# Designing a nanobody against a Spo0A domain protein

The target is the sporulation initiation factor Spo0A C-terminal domain-containing protein from Clostridia.

Target sequence: MNIVDRIYDALKTLGIRRTYKGYYYVADAVYLVMSDASMLLYISKDLYPKVARMHDTSINCVERNIRTIVSSCWQSEYVKNLELMAGIPLYRKPTSGEFIDILSSYLLVKRA

Starting nanobody, numbered sequentially along the chain: QVQLQESGGGLVQAGGSLRLSCAASGTDSRIWAYGWYRQAPGKERELVAGIARFGRPVYADSVKSRFTISRDNAKNTVYLQMNSLKPEDTAVYYCAALDEGDDEFSYWGQGTQVTVSS

Folding the sequences together gives this model.
Amino acid sequence: MNIVDRIYDALKTLGIRRTYKGYYYVADAVYLVMSDASMLLYISKDLYPKVARMHDTSINCVERNIRTIVSSCWQSEYVKNLELMAGIPLYRKPTSGEFIDILSSYLLVKRA
Amino acid sequence: QVQLQESGGGLVQAGGSLRLSCAASGTDSRIWAYGWYRQAPGKERELVAGIARFGRPVYADSVKSRFTISRDNAKNTVYLQMNSLKPEDTAVYYCAALDEGDDEFSYWGQGTQVTVSS
């Protein structure tokens, strides 16, 4: 299974549906971070601008739609799966950056 | 407001080791990444190492394999283990923290001097 398919499977496990704008934004963000972890240190300067360019949209649109996905997951029955991916309990809603970090780190460990 | 306090700097002979520590205090539940930066006289400040909460560490090429960044989330502390030090590593080392939503590191320590003599 290629890496993109594994990203989509992880999003499915978190109850995230492909019918909305943020689905492909977060998938591409996770892919980029898996390729270059330094992008986690420059989310607003590097990561979100690159995702926005890939989708011909604004940085603000990317940020808002990813944040909406994180909030939806946090309020859902699937939040337990996010904790399993993180490997620790989550006592508060993760930031969008933390969410991308959790998924990208999880997928890299499973590959090894 | 997050406050960062570095310790562990000093004078060391080439080939030696130092361990820098940076303790974060305040309401810091939103700190998701730490970085160590350094600035030598007449040079621009550069990222030496960085680490997100769950991600793998990243390093500047000049320090790869010699330096190790780690974090202890229970103590809100980030460390930089510096081995095989070279005179070129002489700089002021700054701890930095990245809050979610910022496009740059927004919290900075005062800096700690590291001097490597030949």

Every structure here is computed, and every verdict on binding comes from a predicted interface score rather than a measurement.

## Round 1: G50→Y + F105→I

G50 in the binder's CDR2 loop grazes target L41, and F105 in CDR3 rests against the same leucine. The substituted design comes out behind in the prediction and has no reliable pose. Tyrosine may crowd the site, or isoleucine may replace the ring poorly. The starting design remains the parent sequence.

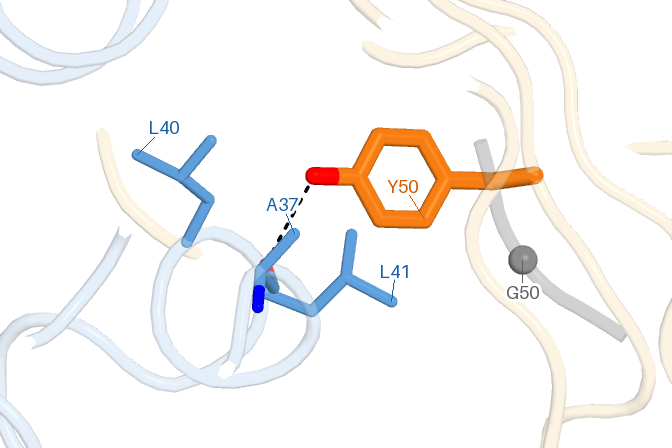
G50→Y near target A37, L40 and L41, with the old side chain gray, the new one orange and target residues blue. Only one of the repeated predictions is pictured each time, with dashes for its possible hydrogen bonds; the discussion ignores those that don't recur across predictions.

## Round 2: R30→Y + F54→N

R30 in CDR1 sits near another positive charge, target R92. F54 in CDR2 lies against target I88, D101 and I102. Predicted affinity falls, and the pair is dropped. No dependable pose emerges; asparagine could be too small and polar for the isoleucines, though neither change is tested alone.

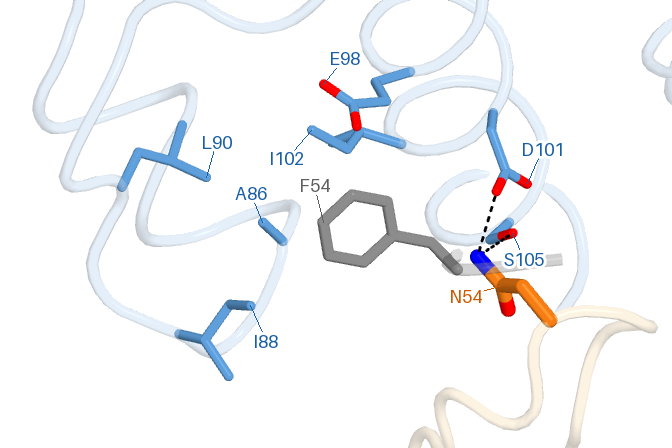
F54→N near target I88, D101 and I102.

## Round 3: R30→I + R56→L

R30 changes again, alongside CDR2's R56, which touches target A37 and L108 and hydrogen-bonds to the M34 backbone. The variant is superior by the score and becomes the parent sequence.

I30 makes no lasting contact, and L56 only brushes target A37 and L108. New packing does not explain the gain, but relief of repulsion near target R92 might contribute.

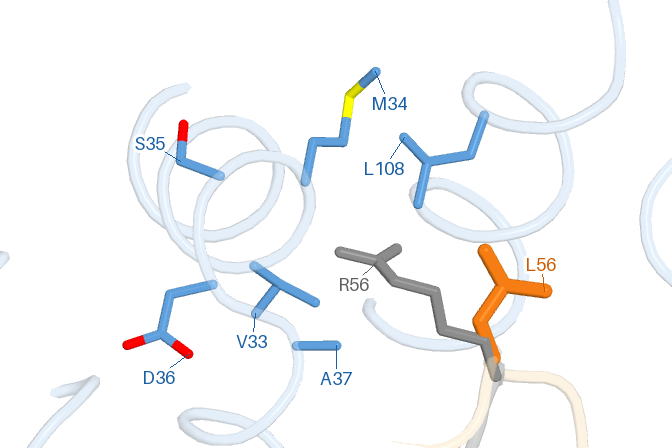
R56→L near target M34, A37 and L108.

## Round 4: W32→K + V58→W

W32 in CDR1 covers target L40, G97 and E98, while V58 in CDR2 meets target A37 and S38. Predicted affinity falls sharply, so the parent sequence stays. The variant cannot be placed with confidence. Losing a broad ring at 32 and forcing one in at 58 are both plausible causes.

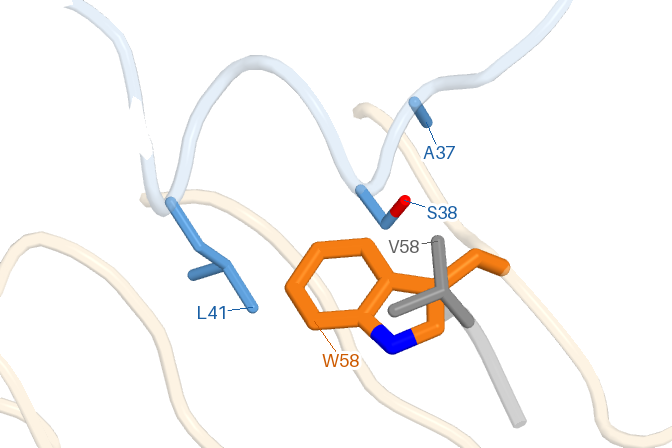
V58→W near target A37, S38 and L41.

## Round 5: E100→Y + D103→Q

In CDR3, E100 forms a salt bridge with target R92, and D103 skims target Y42 and S44. The pair is predicted to be harmless but brings no gain and is not kept.

Y100 leans on target T95, while Q103 meets target I43, S44 and Y48. The added packing may simply offset the lost salt bridge.

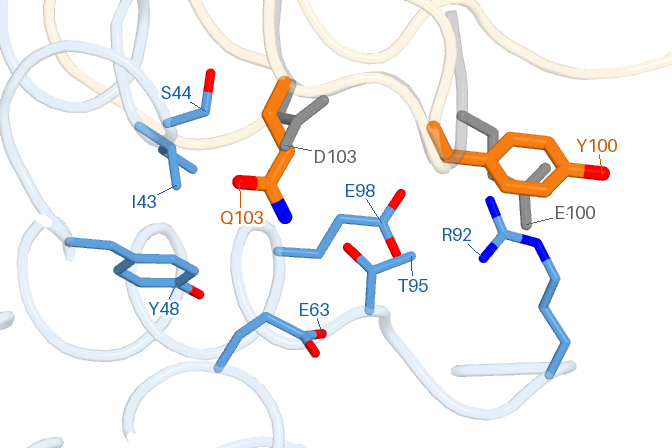
E100→Y + D103→Q near target S44, Y48, R92 and T95.

## Round 6: L98→R + G101→D

Also in CDR3, L98 has no consistent partner and G101 just reaches target T95. Predicted affinity rises, and both substitutions are carried forward.

R98 lies along target L41 and hydrogen-bonds to its backbone, while the new aspartate grazes target S44. Binder E100 gains a backbone hydrogen bond to that serine, and F105 meets target Y42. Arginine's reach may help seat the loop, although the credit cannot be divided.

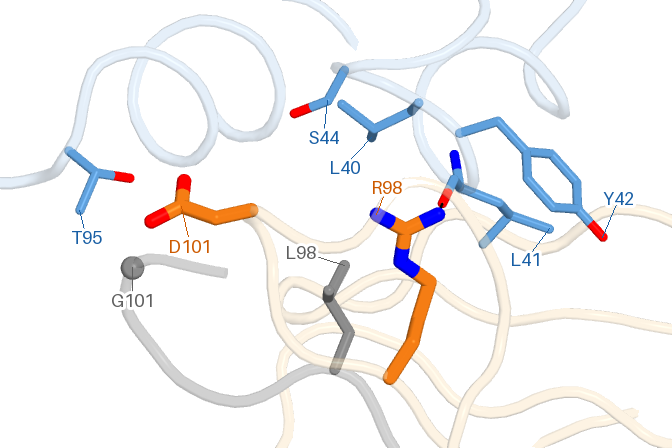
L98→R + G101→D near target L41, S44 and T95.

## Round 7: R53→F + E100→R + D103→V

R53 in CDR2 forms a salt bridge with target E98. Binder E100 hydrogen-bonds to target S44, T95 and G97, and D103 touches target K45. The trio is far inferior by the score and is discarded. It yields no trustworthy pose, perhaps because several polar links are disturbed at once.

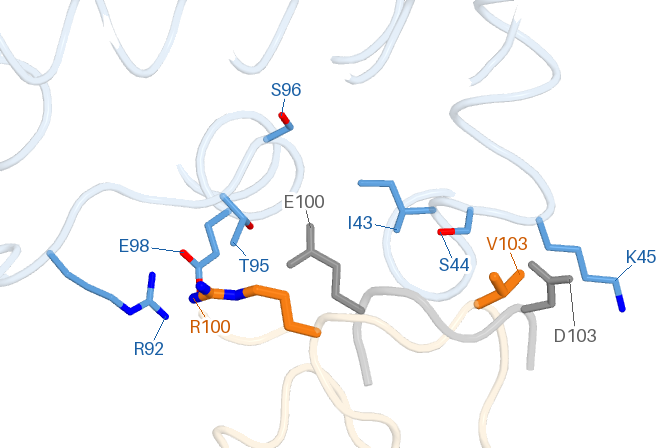
E100→R + D103→V laid onto the earlier design's pose, near target S44, K45, R92 and T95.

## Round 8: A33→W + R53→Y + D103→R

A33 in CDR1 lightly touches target L41, R53 pairs with target E98, and D103 rests on target K45. This combination is predicted to be harmful and is not kept.

W33 covers target L40 and L41, Y53 meets target I88, and R103 grazes target Y42. The new packing may not repay the loss of both the salt bridge and framework Y37's hydrogen bond to target Y42.

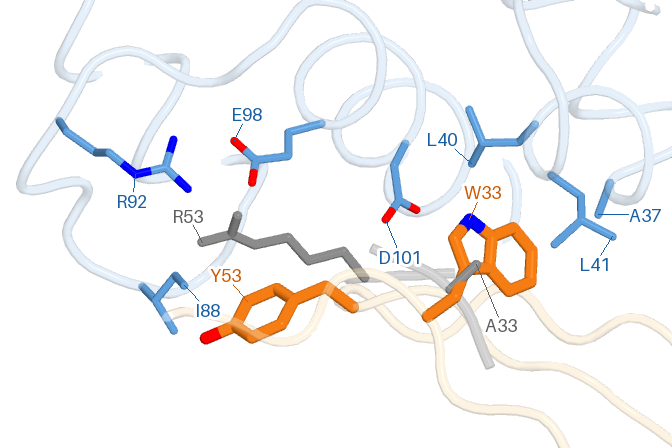
A33→W + R53→Y near target L40, L41, I88 and E98.

## Round 9: L56→G + V58→I

L56 now sits against target A37, L40 and L108, and V58 against target A37, S38 and L41. The variant comes out behind the parent sequence in the prediction.

I58 keeps valine's partners, but G56 only skims target S105. Losing leucine's hydrophobic surface is a likely cost, and extra bulk at 58 could be another.

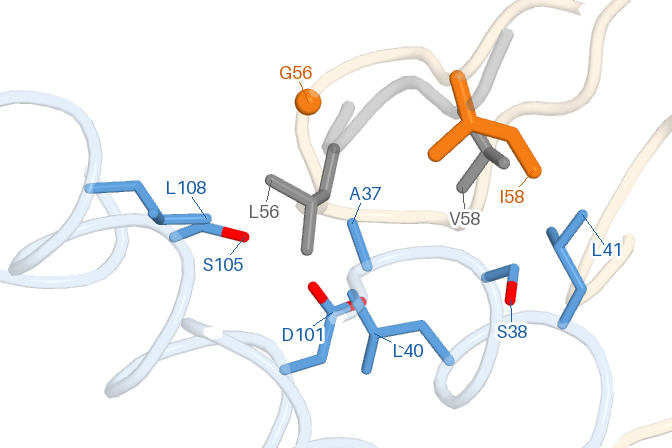
L56→G + V58→I near target A37, L40, L41 and L108.

## Round 10: P57→L + D103→N

P57 in CDR2 brushes target A37, and D103 contacts target K45. Predicted affinity falls, and neither substitution is retained.

L57 adds no packing, N103 makes only glancing contacts, and binder W32, A52 and L56 each lose a partner, though L56 finds others. Removing a rigid proline or a negative charge near the lysine may unsettle the fit.

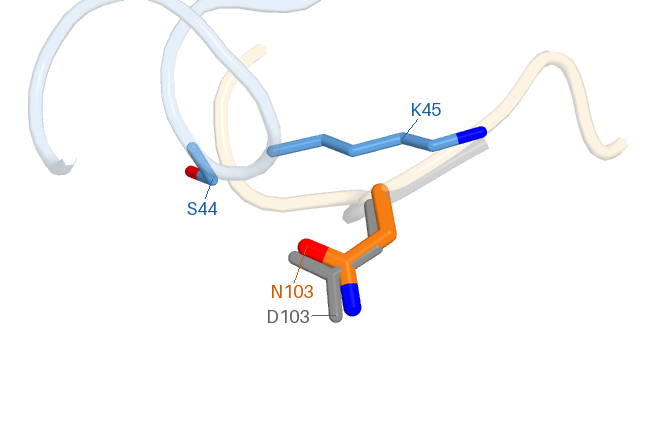
D103→N near target S44 and K45.

## Round 11: A52→T

A52 in CDR2 rests on target L40. This single substitution comes out ahead in the prediction and joins the parent sequence.

T52 keeps that contact and hydrogen-bonds to target D101, while L56 gains a backbone hydrogen bond to target S105. Threonine probably suits this mixed spot because it offers both a methyl group for packing and a hydroxyl for the aspartate.

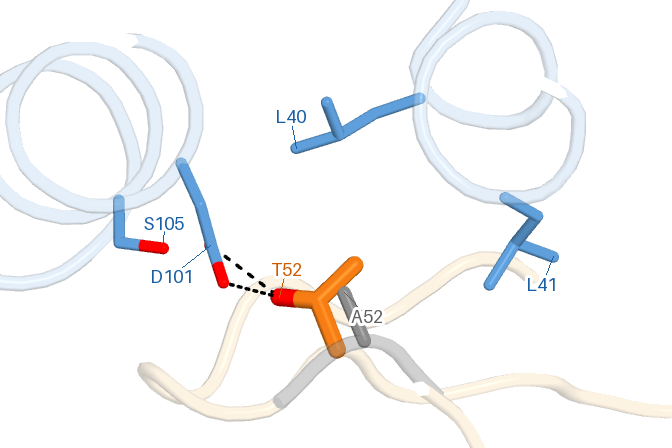
A52→T near target L40, D101 and S105.

## Round 12: F54→H + L56→Y + V58→W

F54 occupies a patch that includes target A86, I88, L90 and I102. L56 and V58 together cover target A37, S38, L40, L41 and L108. The changes are predicted to be very harmful and are dropped. With no credible pose, added polarity at 54 and crowding at 56 or 58 all remain possible reasons.

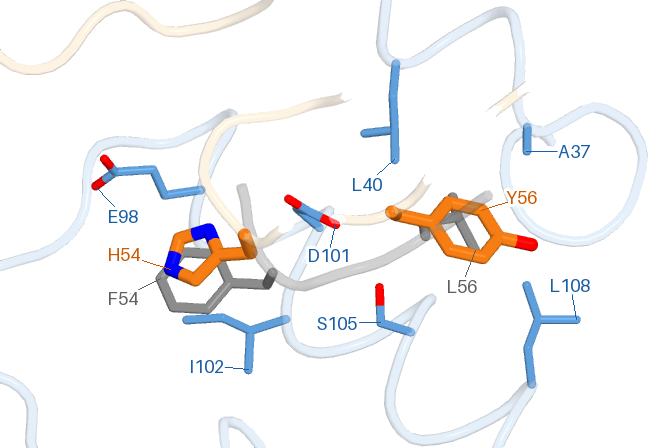
F54→H + L56→Y near target A37, L40, I102 and L108.

## Round 13: F54→H

Here only F54 changes, on its patch of target A86, I88, L90 and I102. Predicted affinity falls steeply, and phenylalanine stays.

H54 hydrogen-bonds to target D101 and still touches I102, but loses target A86, I88 and L90. A smaller, more polar ring apparently cannot replace that hydrophobic packing, even with a new hydrogen bond.

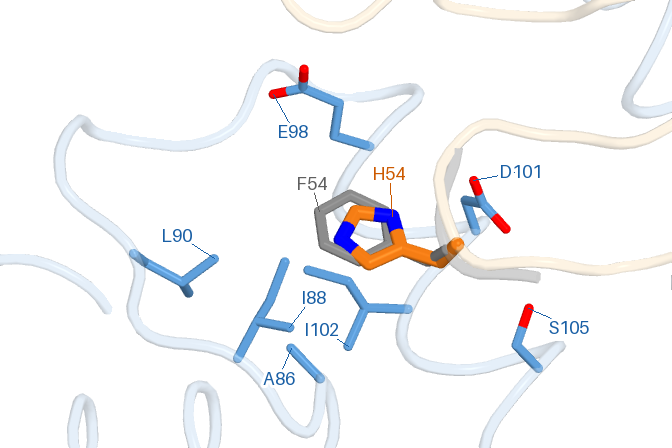
F54→H near target A86, I88, L90, D101 and I102.

## Round 14: V58→L

V58 nestles against target A37, S38 and L41. Leucine is far inferior by the score and is rejected.

L58 touches the same residues, so the contacts do not explain the drop. The site may prefer valine's compact shape, as a similarly hydrophobic side chain need not fit the same space.

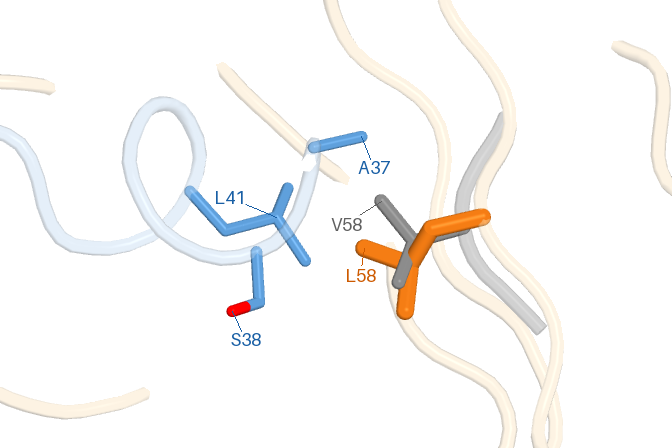
V58→L near target A37, S38 and L41.

## Round 15: D28→V + R53→K + F105→W

D28 in CDR1 has no stable contact, R53 pairs with target E98, and F105 lies against target Y42. Together the substitutions are predicted to be helpful, and all enter the parent sequence.

V28 remains unengaged, K53 preserves the salt bridge, and W105 adds a hydrogen bond to target Y42. Elsewhere, W32 bonds to the target L40 backbone, while E104 loses its salt bridge to target K45. Tryptophan's ability to both pack and donate a hydrogen bond may help at 105, but its effect is not isolated.

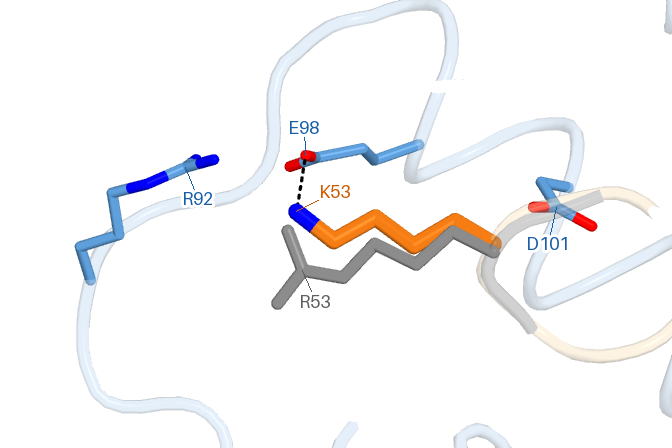
R53→K near target R92, E98 and D101.

## Round 16: W32→I + F54→Y

W32 spans target L40, I43, G97, E98 and D101, and F54 holds the patch around target I88. The pair comes out behind in the prediction and is set aside.

Y54 keeps the ring's packing partners, whereas I32 merely grazes target E98 and D101. The lost tryptophan looks the likelier cause.

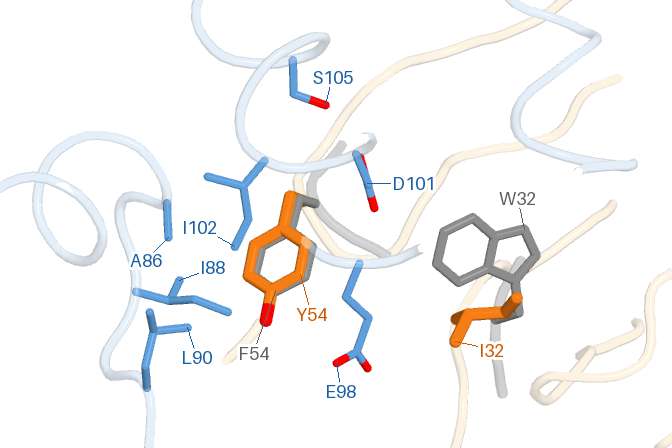
W32→I + F54→Y near target I88, E98, D101 and I102.

## Round 17: I31→V + F54→Y

I31 in CDR1 makes no persistent contact, while F54 covers target I88 and its neighbors. Predicted affinity is about level, and the parent sequence is unchanged.

V31 is equally unengaged, and Y54 retains the packing. Tyrosine thus seems tolerated, which points to W32→I as the main cost in the previous round.

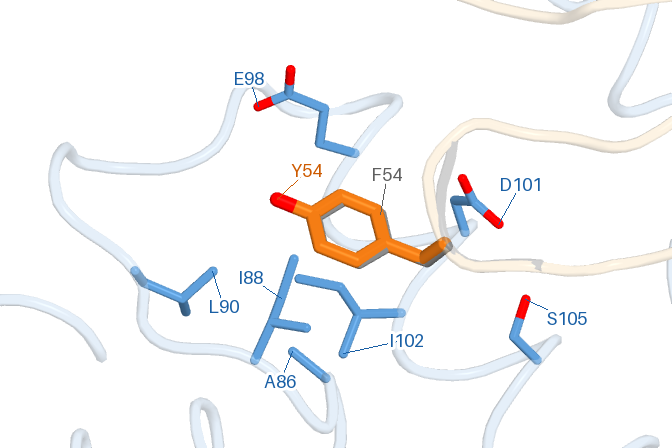
F54→Y near target A86, I88, L90 and I102.

## Round 18: W32→I + V58→A

W32 packs broadly and bonds to the target L40 backbone; V58 meets target A37, S38 and L41. The variant comes out far behind in the prediction and is discarded.

I32 has no regular partner, and A58 no longer reaches target L41. Shrinking both side chains probably leaves the interface underfilled.

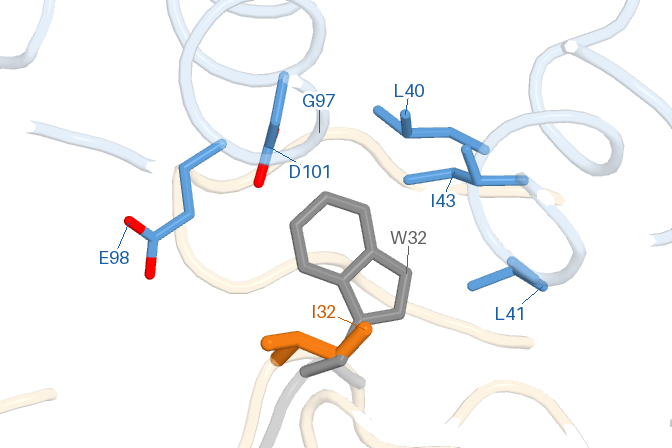
W32→I near target L40, I43, G97, E98 and D101.

## The resulting design

The best design carries D28→V + R30→I + A52→T + R53→K + R56→L + L98→R + G101→D + F105→W. It is far superior to the start by the score, with a confidently predicted interface.

Final sequence: QVQLQESGGGLVQAGGSLRLSCAASGTVSIIWAYGWYRQAPGKERELVAGITKFGLPVYADSVKSRFTISRDNAKNTVYLQMNSLKPEDTAVYYCAARDEDDDEWSYWGQGTQVTVSS

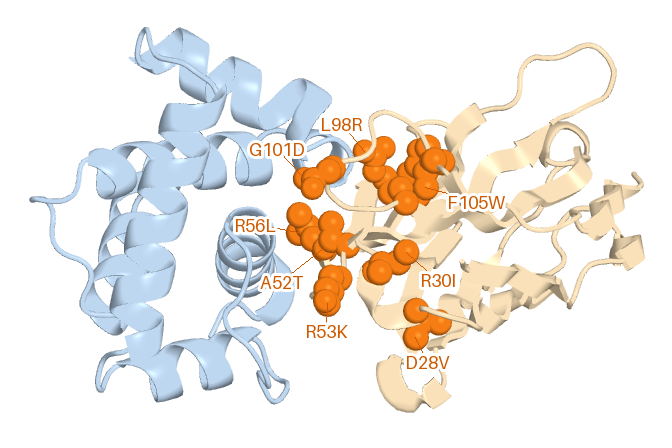
The final complex, with the target pale blue, the binder pale orange and side chains that differ from the start as orange spheres.

## What this target wants

The predictions favor an interface built on CDR2 and W32. Position 54 suits phenylalanine, or apparently tyrosine, against target A86, I88, L90 and I102. Tryptophan at 32 and leucine at 56 pack around target L40, compact valine at 58 fits beside target A37 and L41, and threonine at 52 supplies a hydrogen bond to target D101.

Around this core, the favored designs keep a positive residue at 53 for target E98 and glutamate at 100 near target T95. They also use arginine at 98 for the target L41 backbone, and Y37 and W105 for target Y42. These preferences are less certain, since none is tested alone.

The predictions argue most clearly against histidine at 54 and leucine at 58. Combinations that remove W32, strip the side chain from 56, resize V58 or neutralize position 53 also fare poorly.